# Designing a minibinder for methylated-DNA--protein-cysteine methyltransferase

The target is methylated-DNA--protein-cysteine methyltransferase from Microbacteriaceae.

Target sequence: MPSPVGRLELVAEGDRVVALSIATDGVLPLDHLDDRPSAVLAETSRQLGEYFAGLRTSFDVPVRLTGTPFQVAVWEALARVPHGGVTTYGALAQAAGRPGGARAVGGAVGANRLCILVPCHRVLGSDGRVTGFSAGDGVATKVRLLALEGSVLS

Starting binder: NELSLEELIELYKFLRKRVEKPIEKNKEKLSKENPEVKEIFEQFYEVNARLMANMDDKEEMKKLTKERIELLKKLLEIFKKIEEEEQ

The two are predicted to dock like this:
């Protein structure tokens, strides 16, 4: 589906969304796969449309998080960061039960397969800088998502 | 006199919260049956694209945030009409 940050690709398994990708240089990772309509993908697309219109601040979409226990803890903590809010890698490390593990958290954040739905764009460096983003056009996409959400950028 | 960018963002957030329930209540009608709402969503997408492209320009950001606020007001008026028609 198109979006202001590039083309989006959604993948579901059964009744759960398992991936959301943002195009890198106009190419999606699964761009050559057949479309397979499903109720969960249709509903997720509707909610994404509302989000990009700036009218939805949270998602009510069943997802599946697959990873190590630490990765899942990071992604669950990240999912609790509200729209228009931000956190830091250090704060996420504490929330995931690994105080002082900000570097390991950076790795887990980069492994997120559910961009936007698990809001990896809401994580900043301790100095408030926007650093590191593996989706779409990298840091530019992260800054755009933060601007859409009404986060104040200096 | 004029609101700062930060004050405009807070007003935008306040109005956005007021549309959350009406959007969910009317989601099936909104997606297929209301051309005014469809046009407003298209205008939101265009304004948001410009907002994302102009984040370093505080005056443009203020202008675009004002445009988002006006679109929210229009949307609230449409929901008032829908509610009156369902009585």
């Amino acid at each position: 589906m198109p979006s202001p940050v590039g083309r989006l690709e959604l993948v579901a398994e059964g009744d759960r969304v398992v991936a959301l990708s943002i195009a890198t240089d106009g190419v999606l990772p699964l761009d050559h796969l057949d479309d397979r309509p499903s109720a969960v993908l249709a509903e997720t697309s509707r909610q994404l449309g509302e989000y990009f219109a700036g009218l939805r601040t949270s998602f009510d979409v069943p997802v599946r998080l697959t990873g190590t226990p630490f990765q899942v803890a990071v992604w669950e903590a990240l999912a609790r960061v509200p729209h228009g809010g931000v956190t830091t890698y250090g704060a996420l490390a504490q929330a995931a039960g690994r105080p002082g593990g900000a570097r390991a958290v950076g790795g887990a954040v980069g492994a997120n397969r559910l961009c936007i739905l698990v809001p990896c764009h809401r994580v900043l460096g301790s100095d408030g800088r926007v650093t590191g983003f593996s989706a779409g056009d990298g840091v530019a996409t992260k800054v755009r998502l933060l601007a859409l959400e009404g986060s104040v950028l200096s | 006199n004029e609101l700062s960018l930060e004050e405009l963002i807070e007003l935008y957030k306040f109005l956005r919260k007021r549309v959350e329930k009406p959007i969910e209540k009317n989601k099936e009608k909104l997606s297929k049956e209301n051309p005014e709402v469809k046009e407003i969503f298209e205008q939101f997408y265009e304004v948001n694209a410009r907002l994302m492209a102009n984040m370093d320009d505080k005056e443009e950001m203020k202008k675009l945030t004002k445009e988002r606020i006006e679109l929210l007001k229009k949307l609230l008026e449409i929901f008032k009409k829908i509610e009156e028609e369902e009585q």

All structures and binding effects here come from computation, not experiment.

## Step 1: Lys32Asp and Met55Val

What do a charge reversal in helix 1 and a shorter loop residue do?

Prediction: The design binds more tightly and becomes the template. Val55 keeps methionine's contacts with target Val143 and Arg144 but leaves Ala147, while binder Tyr45 and Ala49 reach target Pro4. Compact valine may seat better, though position 32, away from the interface, could contribute.

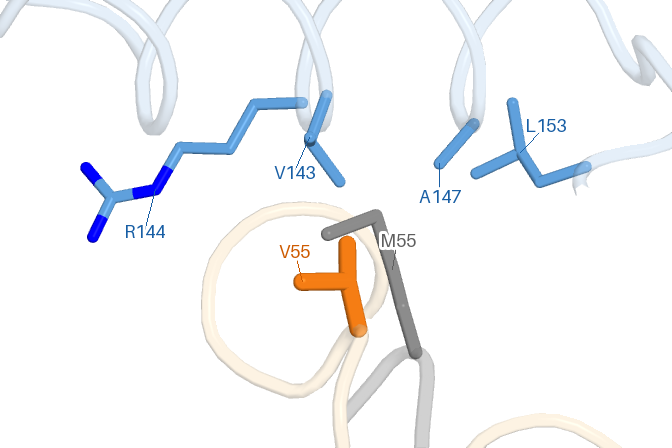
Met55Val (old side chain gray, new orange) beside target Val143, Arg144, Ala147 and Leu153 (blue). In every panel, a dashed line is a polar contact in that particular model; only those that persist from model to model count as bonds in the text.

## Step 2: Ala49Thr and Phe79Ile

How do branched side chains fare in helices 2 and 3?

Prediction: This is a better binder, and both mutations are kept. Thr49 meets target Pro4 as alanine did, perhaps covering more of its ring; position 79 makes no lasting contact. Binder Lys13 and Glu20 gain hydrogen bonds to target Gly84 and Thr57, respectively.

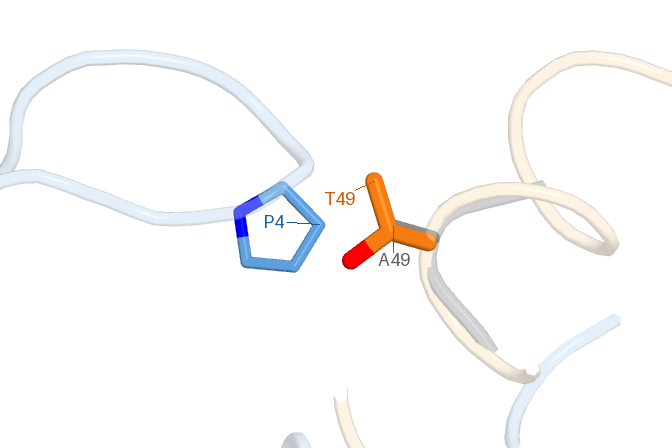
Ala49Thr beside target Pro4.

## Step 3: Phe41Ala and Phe44Leu

Does helix 2 need these aromatic rings?

Prediction: Binding is about unchanged, and the template stays. Leu44 covers target Ala53 and Leu55 as phenylalanine did, while position 41 only grazes them either way. Neither ring seems essential.

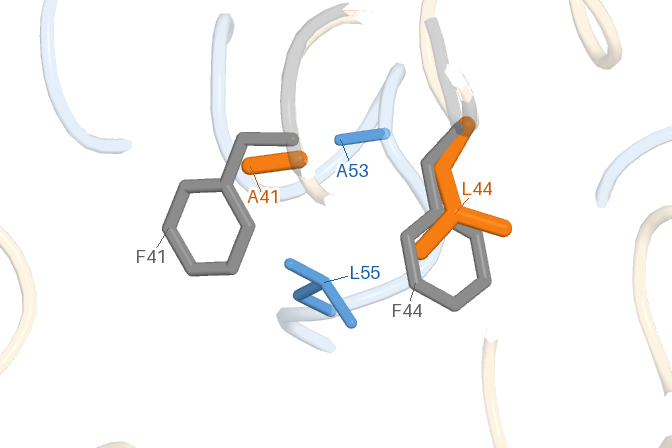
Phe41Ala and Phe44Leu beside target Ala53 and Leu55.

## Step 4: Asp32Lys and Val55Met

What if these positions revert?

Prediction: The reversal is inferior by the score and is dropped. Met55 trades target Val143 and Arg144 for Ala147 and Leu153, and binder Ile9 and Lys13 leave target Gly150. This supports the Asp32 and Val55 pair without separating their effects.

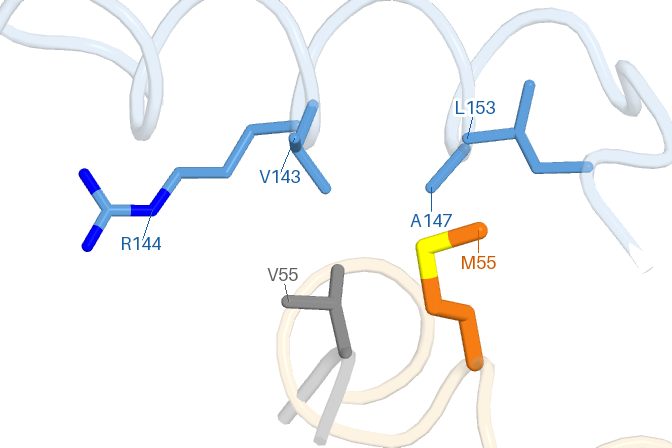
Val55Met beside target Val143, Arg144, Ala147 and Leu153.

## Step 5: Phe41Met and Met61Leu

How does a flexible chain at 41 fare, alongside leucine in helix 3?

Prediction: The pair binds more weakly. Met41 rests more fully against target Ala53 and Leu55, and position 61 stays off the target, so the contacts do not explain the decline.

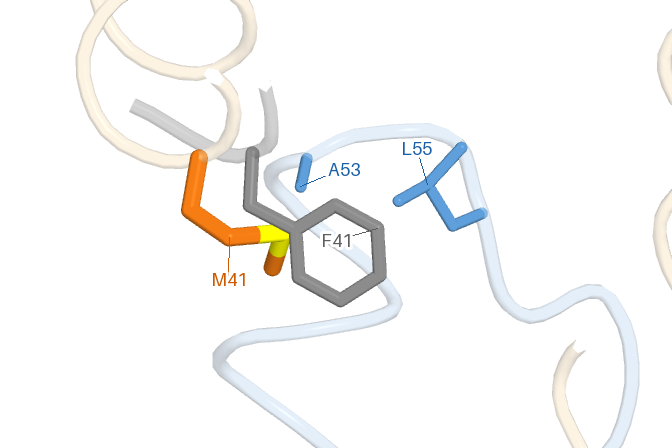
Phe41Met beside target Ala53 and Leu55.

## Step 6: Glu20Asn and Asn48Leu

What happens with an amide in helix 1 and a hydrocarbon in helix 2?

Prediction: The result is a far poorer binder, with no reliable placement on the target. In the template, Glu20 hydrogen-bonds to target Thr57, and Asn48 to the backbone of target Phe52 and Ala53. Leucine's side chain cannot form such bonds, a plausible cause.

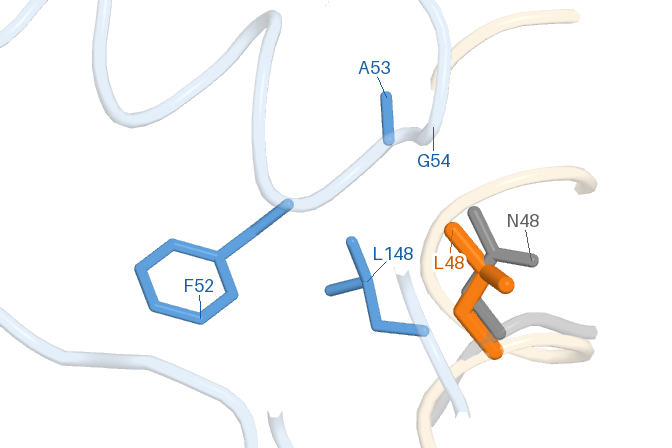
Asn48Leu beside target Phe52, Ala53, Gly54 and Leu148.

## Step 7: Tyr12Asn, Asn48Trp and Lys58Tyr

What comes of redistributing aromatic rings among the helices?

Prediction: Binding is far weaker, and the complex is uncertain. Tyr12 only brushed target Gly54, and Lys58 lay off the interface. Losing Asn48 is the likelier cause, since bulky tryptophan cannot mimic its small amide.

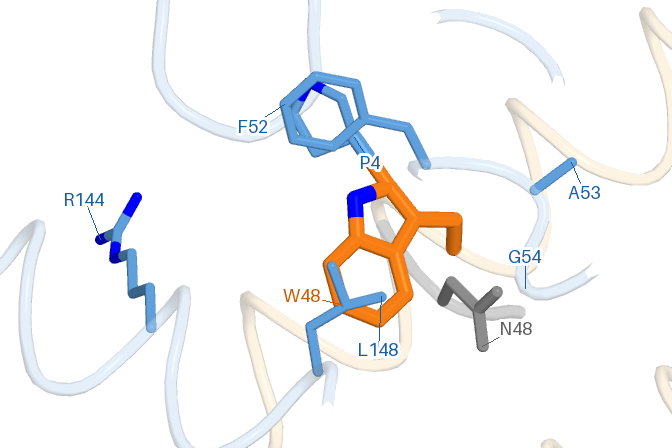
Asn48Trp beside target Pro4, Phe52, Ala53, Gly54, Arg144 and Leu148.

## Step 8: Arg16Lys and Phe41Tyr

Do these conservative substitutions matter?

Prediction: They give a poorer binder. Arg16, in helix 1, lay against target Thr57 and hydrogen-bonded to His83; lysine bonds to the Gly54 backbone instead. Tyr41 touches target Leu55 but leaves Ala53. Positive charge alone may not replace arginine's broad, branched tip.

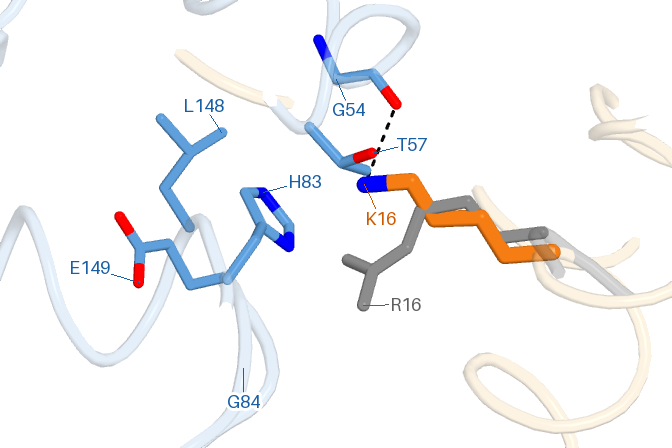
Arg16Lys beside target Gly54, Thr57, His83, Gly84, Leu148 and Glu149.

## Step 9: Ile9Val, Phe41Trp and Leu72Trp

What do two tryptophans and a trimmed helix 1 residue bring?

Prediction: The combination is inferior by the score. Val9 still meets target Gly150, Trp41 spans Gly49, Glu50 and Leu55, and Trp72 reaches Gly54 and Leu55. However, binder Glu20 loses its bond to target Thr57, perhaps because the added bulk shifts helix 1.

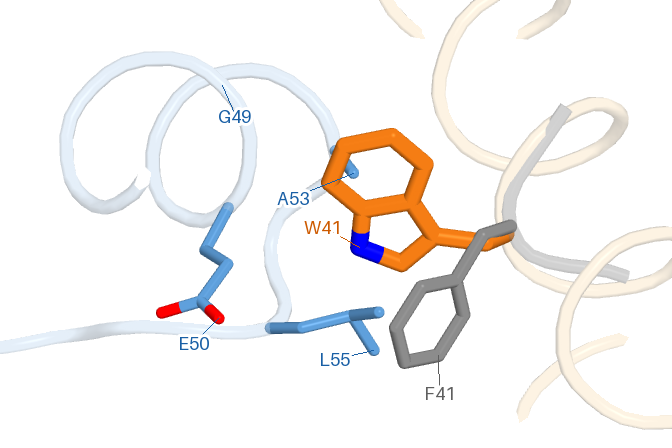
Phe41Trp beside target Gly49, Glu50, Ala53 and Leu55.

## Step 10: Tyr12His and Tyr45His

Can histidine stand in for these tyrosines?

Prediction: The design binds more weakly. His12 loses a faint contact with target Gly54. His45, in helix 2, keeps target Phe52 and bonds to the Gly49 backbone, but abandons Pro4, which may need a larger ring.

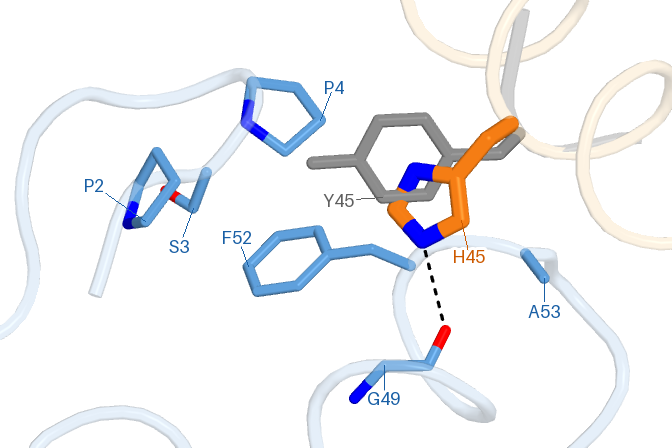
Tyr45His beside target Pro2, Ser3, Pro4, Gly49, Phe52 and Ala53.

## Step 11: Phe41Ile and Met52Val

How does helix 2 respond to smaller, branched residues?

Prediction: This variant is a poorer binder. Met52 bridged target Pro4, Arg144 and Leu148; valine misses Leu148, suggesting that length matters. Ile41, which meets only target Leu55, may share responsibility.

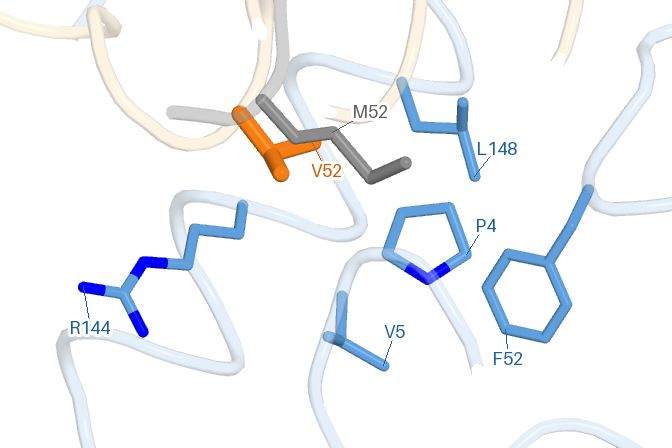
Met52Val beside target Pro4, Val5, Phe52, Arg144 and Leu148.

## Step 12: Tyr45Leu and Met52Glu

What follows from removing a ring and adding an acid in helix 2?

Prediction: Binding is far weaker, with no dependable arrangement of the complex. Both original residues covered the greasy patch around target Pro4. Burying a carboxylate there is probably costly despite nearby Arg144, and leucine lacks tyrosine's flat face.

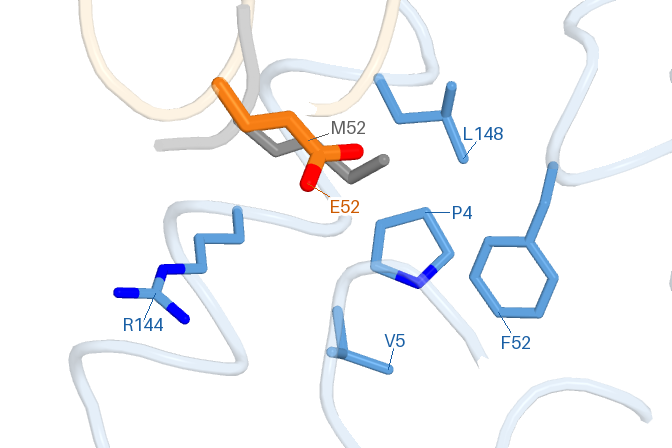
Met52Glu beside target Pro4, Val5, Phe52, Arg144 and Leu148.

## Step 13: Asn1Ser, Glu28Asn and Phe44Leu

How does Leu44 fare with changes at the N-terminus and in helix 1?

Prediction: The trio is superior by the score and becomes the template. Leu44 retains target Ala53 and Leu55, positions 1 and 28 stay off the target, and binder Lys13 loses its bond to target Gly84. These contacts leave the gain unexplained.

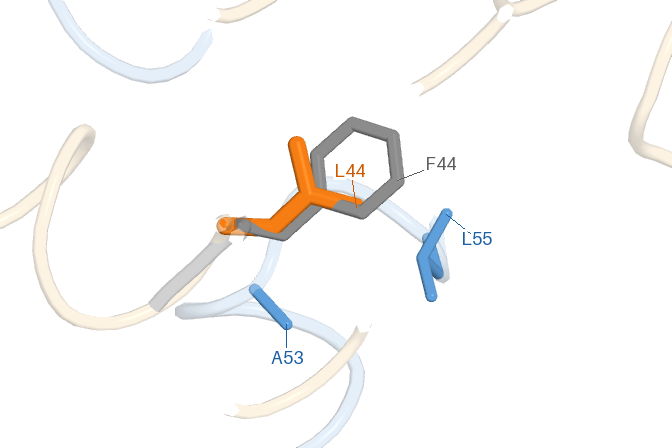
Phe44Leu beside target Ala53 and Leu55.

## Step 14: Tyr45His and Leu51Met

What does His45 do when paired with methionine in helix 2?

Prediction: The pair makes a far poorer binder. His45 bonds to the backbone of target Gly49 and Ala53 but again leaves Pro4, while Met51 gives up leucine's contact with Ala147. Binder Arg16 also loses target His83 and Glu149. The new bonds apparently cannot offset these losses.

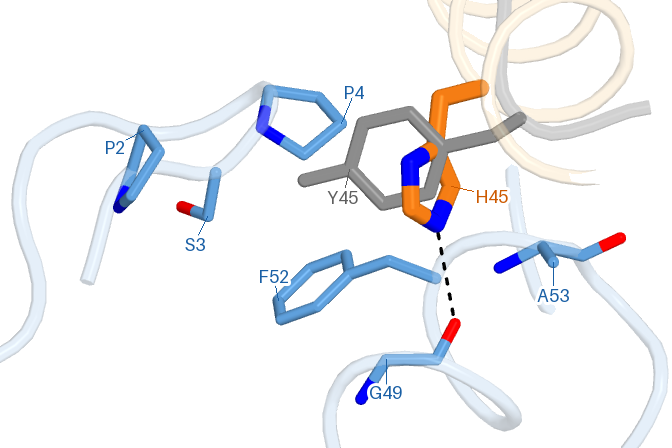
Tyr45His beside target Pro2, Ser3, Pro4, Gly49, Phe52 and Ala53.

## Step 15: Arg16His and Tyr45Phe

What if arginine becomes histidine and tyrosine sheds its hydroxyl?

Prediction: The design binds far more weakly. Phe45 preserves contact with target Pro4 and Phe52. His16 keeps target Thr57 but exchanges bonds to His83 and the Glu149 backbone for one to Gly54. As with lysine, lost reach is a likely explanation.

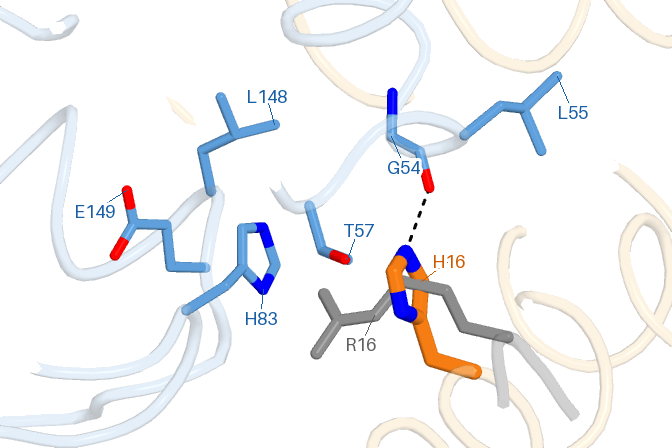
Arg16His beside target Gly54, Leu55, Thr57, His83, Leu148 and Glu149.

## Step 16: Glu20Ala, Leu30Val and Glu42Ala

What does shortening these side chains in helices 1 and 2 do?

Prediction: The result is far inferior by the score. Ala20 cannot hydrogen-bond to target Thr57, the binder shifts, and its Ile9 and Lys13 leave target Gly150. Glu20 may anchor helix 1, although positions 30 and 42, both off the interface, could affect the fold.

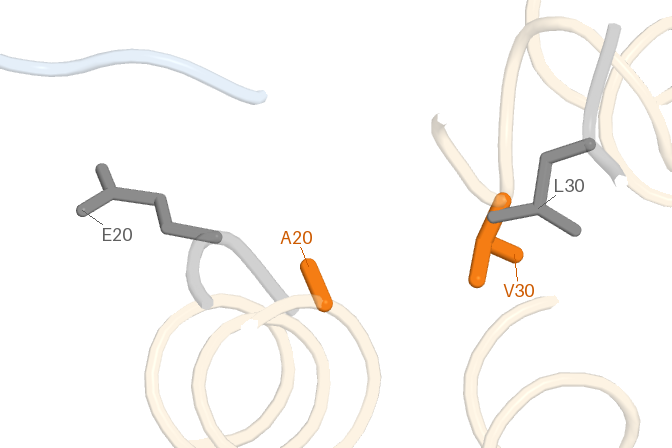
Glu20Ala and Leu30Val, with the old binder overlaid on the new pose and no target residue near enough to draw.

## Step 17: Ile23Tyr and Ser31Lys

How does helix 1 take a ring and an extra positive charge?

Prediction: It yields a better binder, and both mutations enter the template. Tyr23 meets target Leu55 as isoleucine did, while position 31 stays clear. Binder Glu20 now also nestles against target Thr57 and bonds to its backbone, suggesting a better-seated helix.

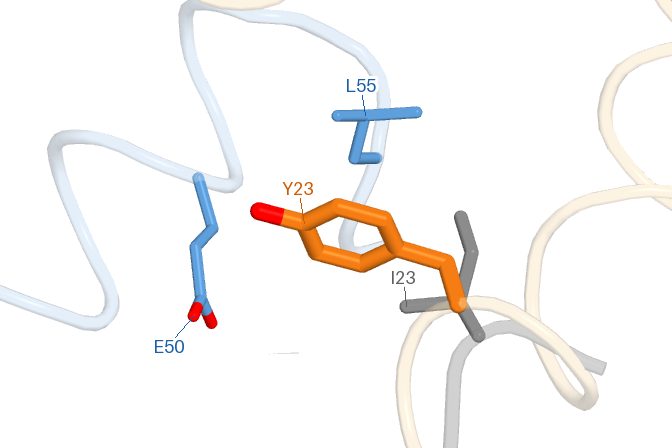
Ile23Tyr beside target Glu50 and Leu55.

## Step 18: Val19Ala, Glu42Ala and Leu72Ala

What does an alanine in each helix do?

Prediction: Binding is weaker, so the template stands. Val19 and Leu72 lightly touched target Leu55, which the alanines cannot reach; position 42 makes no lasting contact. The larger side chains may enclose Leu55 or support the binder's core.

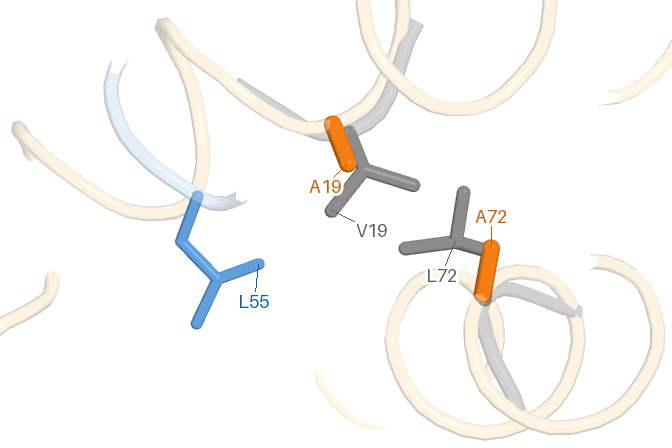
Val19Ala and Leu72Ala beside target Leu55.

## The resulting design

The best design comes from step 17: SELSLEELIELYKFLRKRVEKPYEKNKNKLKDENPEVKEIFEQLYEVNTRLMANVDDKEEMKKLTKERIELLKKLLEIIKKIEEEEQ

It carries the mutations of steps 1, 2, 13 and 17 and is a far better predicted binder than the start, with a confidently modelled interface.

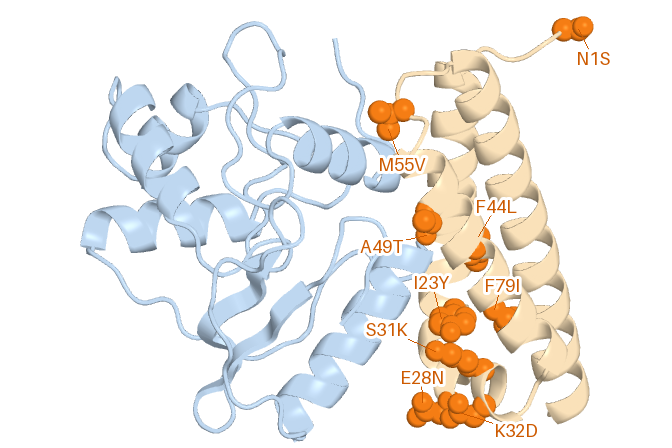
The final complex, with the target pale blue, the binder pale orange and side chains that differ from the start as orange spheres.

## What this target wants

Because mutations came in groups, individual preferences remain inferences. On binder helix 1, the predictions favor long polar side chains: Arg16 for target His83 and Glu149, and Glu20 for Thr57. On helix 2, they favor the small amide of Asn48 for the backbone of target Phe52 and Ala53.

Hydrophobic contacts surround these bonds. Binder Tyr45, Thr49 and the long Met52 cover target Pro4, Leu51 meets Ala147, and compact Val55 meets Val143 and Arg144. Binder Tyr23, Phe41 and Leu44 gather around target Leu55.

The predictions argue against shortening binder positions 16, 20 or 52, putting hydrophobic bulk at 48, histidine at 45 or an acid at 52, and crowding target Leu55 with tryptophans.